A minibinder against pyrroline-5-carboxylate reductase

The target was pyrroline-5-carboxylate reductase from leotiomyceta, the enzyme that catalyzes the last step of proline biosynthesis.

Target sequence, which may represent a single domain: MTVIGQPNPPLKPEWNAFIHWIFSRCGSVVTLPPHAMDAATSLGGSGPALAALCMEGLADGGVAMGIPRVQANQMAAQVLKGTAALVQSGEHPAILREKVSTPGGCTIGGLLVLEEEGVRGKISRAVREATVVATELGKGKQGANGTRW

Starting minibinder, 79 residues: SDDEMEEYDDEFEDLFERFMEEHEDEIERILDSMDEAEELFLANLPIVFDLDSEEAIKNALIMAFLILRVRDRLERDSQ

Modelled complex:
């Protein structure tokens, strides 16, 4: 996937066609307005680090419960890969979460821990804070990567 | 249309090949400097561009070529 900011001023039509032609050979192309580009940079650029941290947490849980480290890492990576593939095939993430949360099963027990600790809110805030930093670095502000409260 | 896309394909293929030849040394240096993790990163994760300058457009085109080269390499290595 390639995310392209709409240029200002607009590219000549033949250049725009060329850019889209080449990146369509690399994968899907998404065009966003300029005001969304800092958020796109945060989600696309910082998202791998956030996802890797989540993957470490899944693997650690597996290790704590008796899965050897190598296999726990492999299983955690496969879970994320398979979940992403299901969403890309048209599954809505919330519906997917509900489908695997069988009545009286173990999944709902784990999900309630995450809900009680506000994990969804913290993940969304991580993306928002990365976006604010990206915006301020684009303006050349000193200390833009500091904590914000 | 199919006819319009085929006309663009020939012209764009020539333009892209000329760009590759012009920047071959830079592209090969970048390819030689990439480790396996960076190659997988480039092949599988979203890439985000602003096209605000000629330098940004040049860098985007170099990146497109790197993506295609890395995917060709990964495909050959999987055989």
């Amino acid at each position: 996937m390639t995310v392209i900011g709409q240029p200002n001023p607009p590219l000549k039509p033949e250049w725009n066609a060329f850019i889209h032609w080449i990146f369509s050979r690399c994968g899907s192309v998404v065009t966003l307005p300029p005001h969304a580009m800092d958020a796109a940079t945060s989600l696309g650029g910082s998202g791998p680090a956030l996802a890797a941290l989540c993957m470490e947490g899944l693997a650690d849980g597996g290790v704590a419960m008796g899965i050897p480290r190598v296999q726990a890492n492999q299983m955690a990576a496969q879970v994320l890969k398979g979940t992403a593939a299901l969403v890309q095939s048209g599954e809505h993430p919330a519906i997917l979460r509900e489908k695997v949360s069988t009545p009286g099963g173990c999944t709902i027990g784990g999900l309630l821990v995450l809900e009680e600790e506000g994990v969804r809110g913290k993940i969304s805030r991580a993306v928002r804070e990365a976006t604010v930093v990206a915006t301020e670095l684009g303006k050349g502000k000193q200390g833009a990567n500091g904590t914000r409260w | 249309s199919d006819d319009e896309m085929e006309e663009y394909d020939d012209e764009f293929e020539d333009l892209f090949e000329r760009f590759m030849e012009e920047h071959e040394d830079e592209i090969e240096r970048i390819l030689d400097s990439m480790d396996e993790a960076e190659e997988l990163f480039l092949a599988n994760l979203p890439i985000v561009f602003d096209l605000d300058s000629e330098e940004a457009i040049k860098n985007a085109l170099i990146m497109a070529f790197l993506i295609l080269r890395v995917r060709d390499r990964l495909e050959r290595d999987s055989q």

The site comprised the target's N-terminal strand and following loop, a helix bearing F18, I19, W21, I22, F23 and C26, and a helical stretch from P34 to P48. In the starting model, binder residues 47 to 49 paired with the target strand through backbone hydrogen bonds, while the binder's first and third helices lay against the helix bearing F18.

All structures and effects on binding were computed with a model, not measured. Each variant was made from, and compared with, the best design up to that point, called the parent.

D50E, in the loop after the binder strand, gave a predicted gain. The aspartate had only grazed target G5 and M37, whereas the longer glutamate rested against M37. That contact probably outweighed the approach of its carboxylate to the like charge of target D38. The substitution was kept.

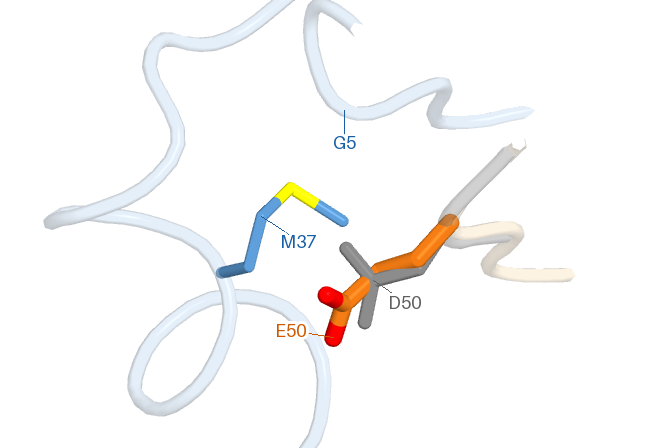
D50E beside target G5 and M37, with the old side chain in gray, the new one in orange and target residues in blue. In every panel, a dashed line is a polar contact in that particular model; the description keeps to bonds found in a majority of the models.

L61W, in the third helix, was computed to be strongly unfavorable. The leucine had lain against target F18 and I19, and with tryptophan no reliable complex was predicted. The indole was presumably too large for the space between the helices. L61 was retained.

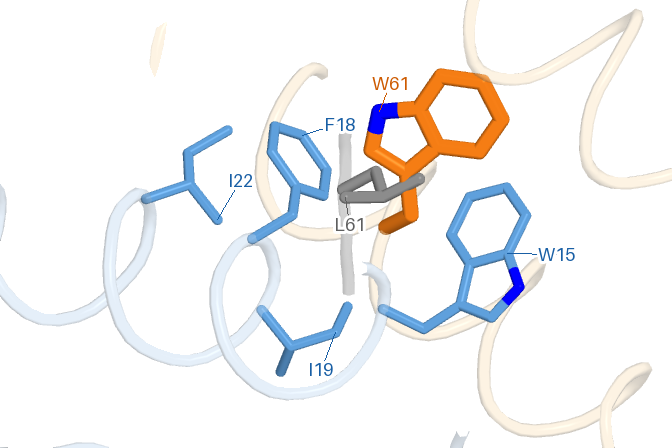
L61W with target W15, F18, I19 and I22.

For the loop pair L51P+D52N, the predicted effect was positive. Binder L51 had touched target I4 and I19; proline kept I4 and added G5, P7 and L11, while binder I57 replaced L61 against I19. D52 had lacked a steady partner, but asparagine, whose amide can donate a hydrogen bond, formed one with the backbone of target N8. Nearby, binder F49 gained target I4, and binder E50 no longer sat close to target D38. Either substitution could have contributed, and both entered the parent.

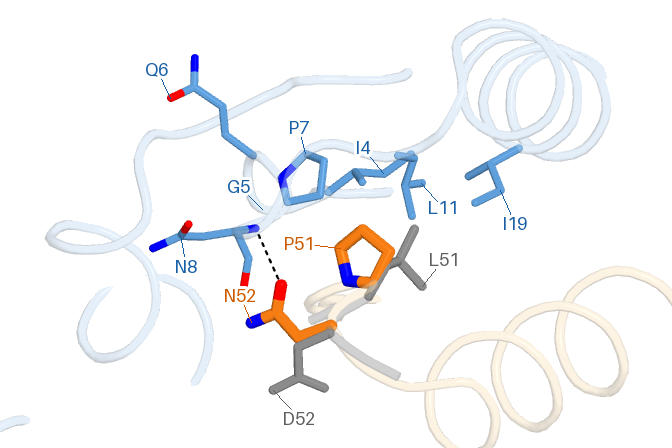
L51P+D52N with target I4 through N8, L11 and I19.

I47F, in the binder strand, ranked better. Both residues made backbone hydrogen bonds to target M1 and V3 and touched T2, but the phenyl ring also reached target F23, and binder P46 came to rest on M1. The gain plausibly came from one residue engaging both the strand and the helix of the target. The parent now carried I47F+D50E+L51P+D52N.

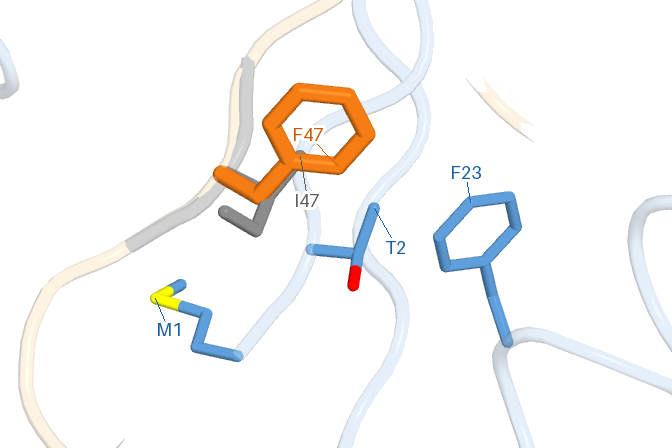
I47F with target M1, T2 and F23.

F49V, further along the strand, produced a predicted loss and was set aside. Valine preserved the backbone hydrogen bonds to target V3 and G5 and the contact with F23, but lost T2 and I4. Binder V48 also drew away from target V3 and A40. Although valine suits β-strands, it seemed too short to replace the ring.

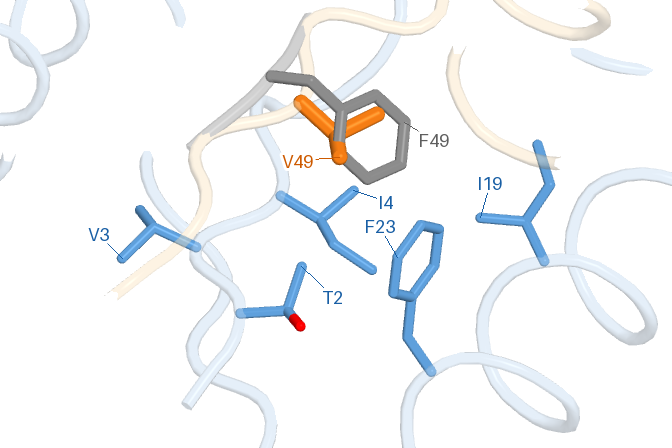
F49V with target T2, V3, I4, I19 and F23.

Y8F, in the first helix, was computed to be neutral. The tyrosine only brushed target A17 in the parent, and phenylalanine had no persistent target contact, so the hydroxyl apparently mattered little. The parent kept Y8.

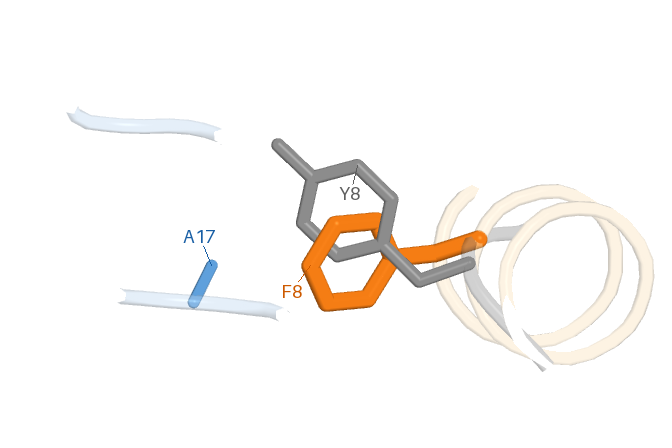
Y8F near target A17.

The strand substitution F49L ranked worse and was not adopted. Leucine maintained the strand pairing and the contacts with target I4 and F23, but missed T2, and binder P51 lost target G5. As with valine, an aliphatic group seemed unable to cover the surface spanned by phenylalanine.

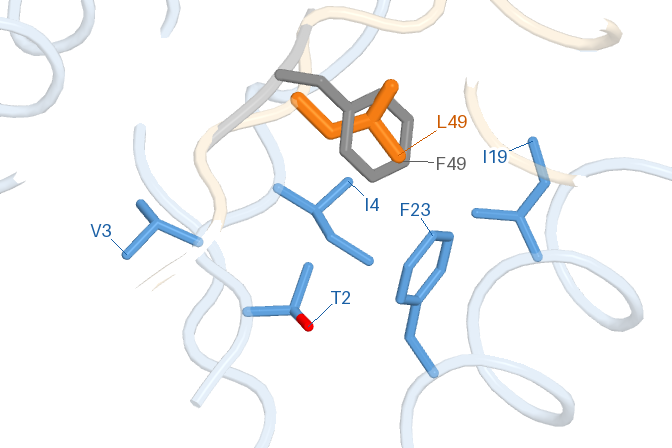
F49L with target T2, V3, I4, I19 and F23.

V48K+A64L, in the strand and third helix, caused a large predicted loss and was discarded. Binder V48 had nestled among target V3, A40 and T41, and A64 against F23; the variant could not be placed on the target with confidence. Burial of a charge, crowding by leucine, or both could have been responsible.

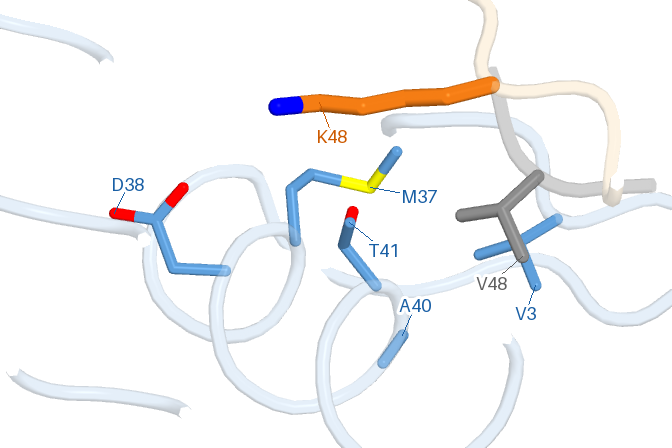
V48K with target V3, M37, D38, A40 and T41.

The predicted effect of L15M+A64V, in the first and third helices, was strongly negative. Methionine touched target F18 as leucine had. Valine extended alanine's contact with target F23 to I22 and C26, while a salt bridge between binder E13 and target R25 disappeared. A β-branched residue may have fitted poorly where the helices met, but its effect was not separated from that of L15M. Neither was kept.

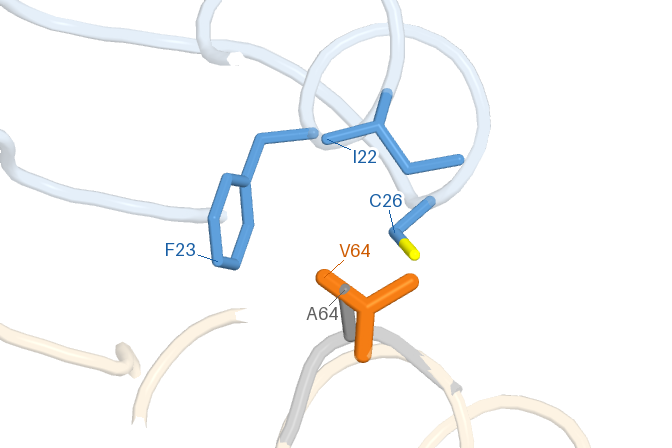
A64V with target I22, F23 and C26.

P51L, which restored the starting loop residue, was computed to be unfavorable. Leucine kept target I4 and returned to I19 but gave up G5, P7 and L11. Binder F47, F49 and I57 lost target F23, I4 and I19, respectively. Because N52 remained, this variant isolated a predicted contribution from proline, whose ring may have held the loop in a shape that seated its neighbors. P51 stayed.

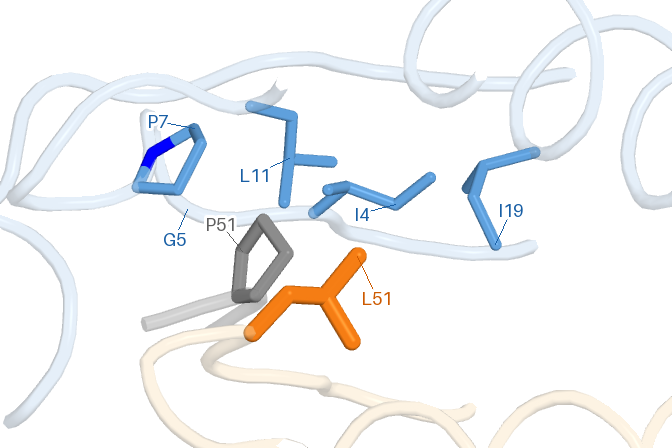
P51L with target I4, G5, P7, L11 and I19.

F47I+P51L, a double reversion, ranked far worse and was rejected. Leucine made the same exchange of contacts as before, and isoleucine retained the backbone hydrogen bonds without touching target T2 or F23. The predicted loss exceeded that of P51L alone, which supported a separate role for the ring of F47.

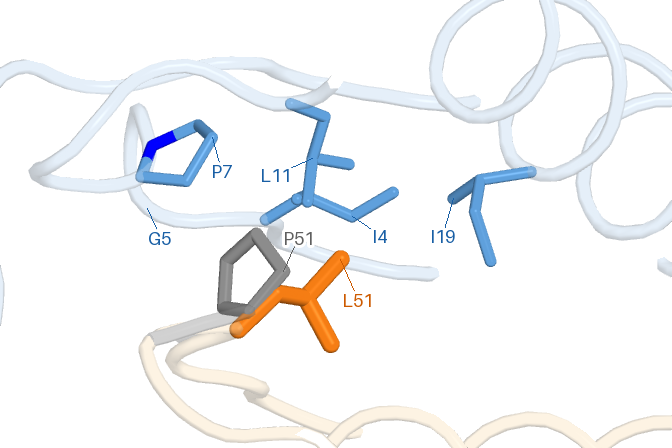
P51L, from F47I+P51L, with target I4, G5, P7, L11 and I19.

A60L, in the third helix, brought a large predicted loss. Both side chains touched target F23, and the only contact lost was between binder P51 and target G5. Crowding near F23 was possible, but the contacts did not explain the size of the effect. A60 was retained.

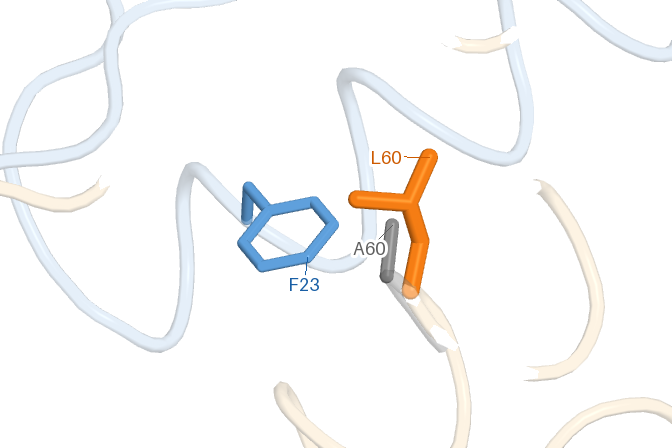
A60L beside target F23.

E13M, in the first helix, left the ranking essentially unchanged. Methionine lay against target W21 as glutamate had, but could not form the salt bridge to R25. That ion pair therefore seemed dispensable, and its absence was unlikely by itself to explain the result for L15M+A64V. The parent kept E13.

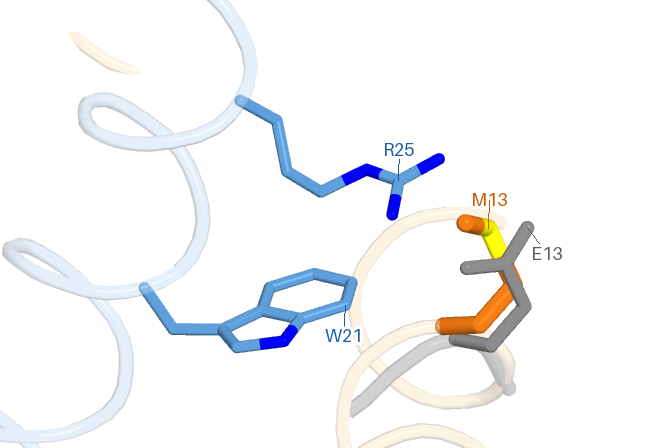
E13M with target W21 and R25.

F16L, one turn along the same helix, was computed to be highly unfavorable and was dropped. The phenylalanine had covered target F18 and I22, and the leucine variant had no dependable binding mode in the model. This hydrophobic patch appeared to need the reach or flat face of the ring.

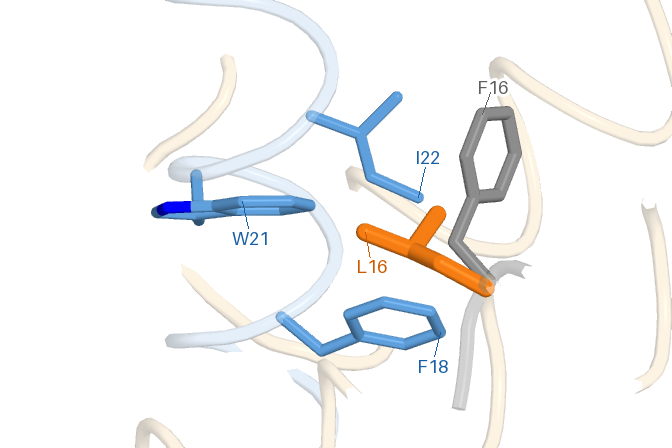
F16L, laid onto the parent's pose, with target F18, W21 and I22.

For L15Q+P51L, in the first helix and the loop, the predicted effect was negative. Glutamine still touched target F18, while L51 again gave up G5, P7 and L11. The outcome resembled that of P51L alone, suggesting that the polar residue at position 15 added little penalty. The parent stood.

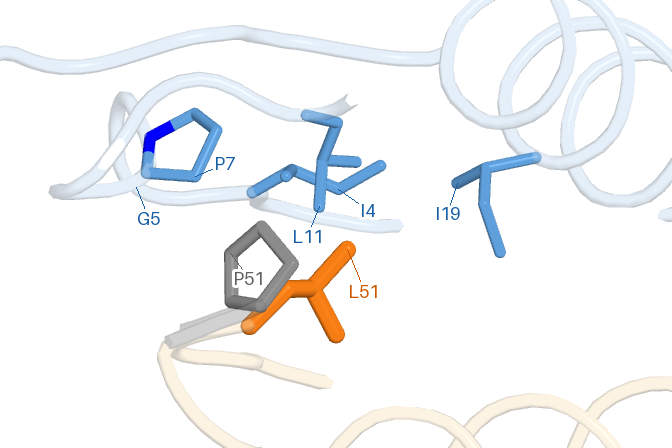
P51L, from L15Q+P51L, with target I4, G5, P7, L11 and I19.

A64Y, in the third helix, ranked worse and was not carried forward. Tyrosine reached target I22 and C26 as well as F23, and binder I57 and L61 gained target L11 and I22, respectively. However, binder F16 lost target F18, and binder I67 and L68 both lost C26. The large ring seemed to make its contacts by displacing others.

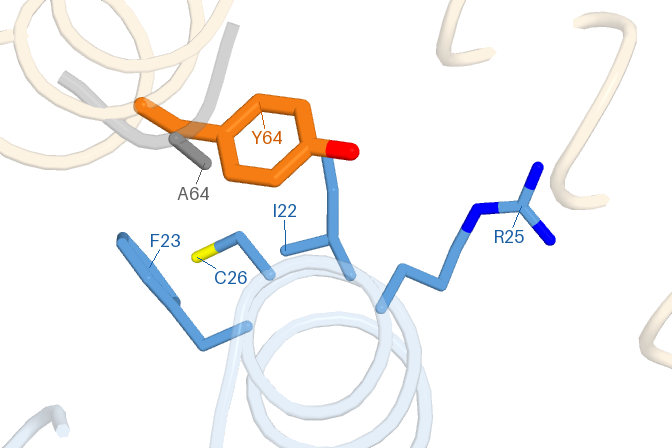
A64Y with target I22, F23, R25 and C26.

The strand substitution F49S had a strongly negative predicted effect. With serine replacing the ring that had spanned target T2, I4 and F23, the model found no convincing complex. Serine offered the same backbone groups, so the strand pairing probably depended on hydrophobic support, which valine and leucine had partly supplied. F49 remained.

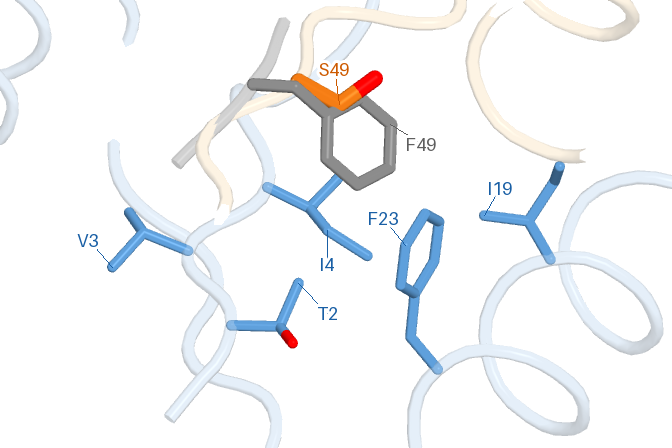
F49S with target T2, V3, I4, I19 and F23.

E50M+A60F, in the loop and third helix, gave a predicted loss. Methionine added target G5, P7 and P34 to the existing contact with M37. F60 touched target F23 as alanine had, but binder F47 lost F23, and binder F49 exchanged target T2 for I19. The new ring may have competed for space around F23, although the two effects could not be separated. Neither substitution was adopted.

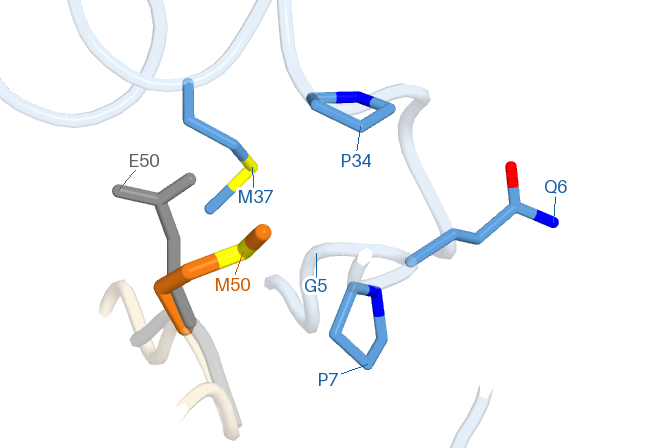
E50M with target G5, Q6, P7, P34 and M37.

A60G, in the third helix, ranked about level with the parent, which was kept. Glycine made only marginal contact with target F23, and binder F49 again shifted from target T2 to I19. The alanine methyl group thus seemed to contribute little, and smallness appeared to matter more here than contact.

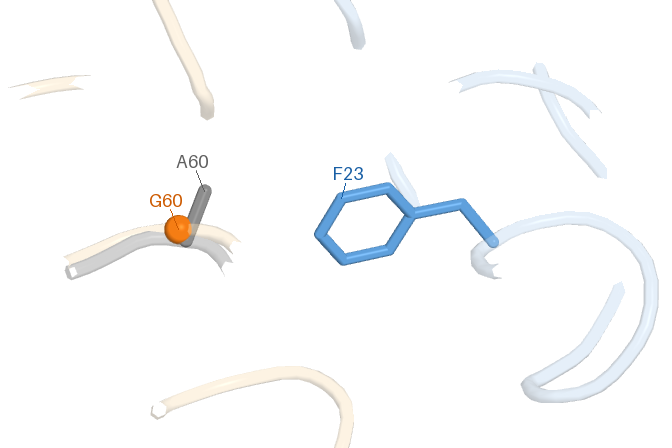
A60G beside target F23.

The best design overall carried I47F+D50E+L51P+D52N. It ranked far better than the starting design, and its interface was predicted with confidence.

Final sequence: SDDEMEEYDDEFEDLFERFMEEHEDEIERILDSMDEAEELFLANLPFVFEPNSEEAIKNALIMAFLILRVRDRLERDSQ

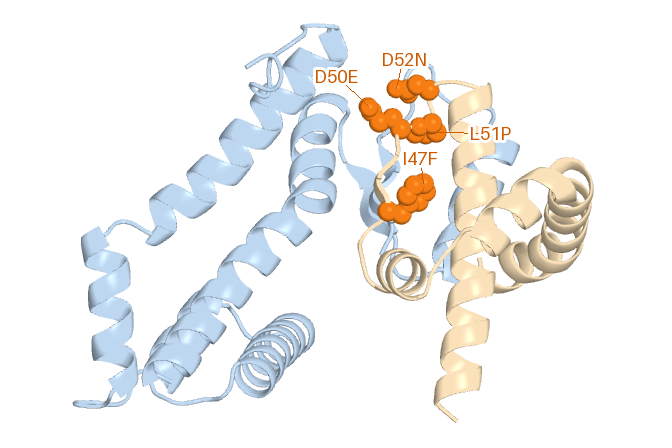
The final complex, with the target in pale blue, the binder in pale orange and the side chains that differ from the start as orange spheres.

Taken together, the predictions favored a binder that paired a short strand with the target's N-terminus and backed it with phenylalanines at positions 47 and 49, both reaching target F23. In the following loop they favored glutamate over aspartate at 50, against target M37, and proline at 51, against target I4, G5, P7 and L11. Asparagine at 52 supplied a hydrogen bond, though it was never tested alone. On the helices, the preferred residues were phenylalanine at 16, over target F18 and I22, leucine at 61, alanine or glycine at 60, and alanine at 64. The hydroxyl of binder Y8 and the charge of E13 appeared optional.

The changes to avoid, by these predictions, were smaller side chains at binder positions 16, 47 and 49, leucine in place of the loop proline, and added bulk at 60, 61 or 64. Lysine in place of the hydrophobic V48 was also suspect, although it was tried only in combination. Larger side chains were favored where they reached nearby target surface while leaving the neighboring packing intact.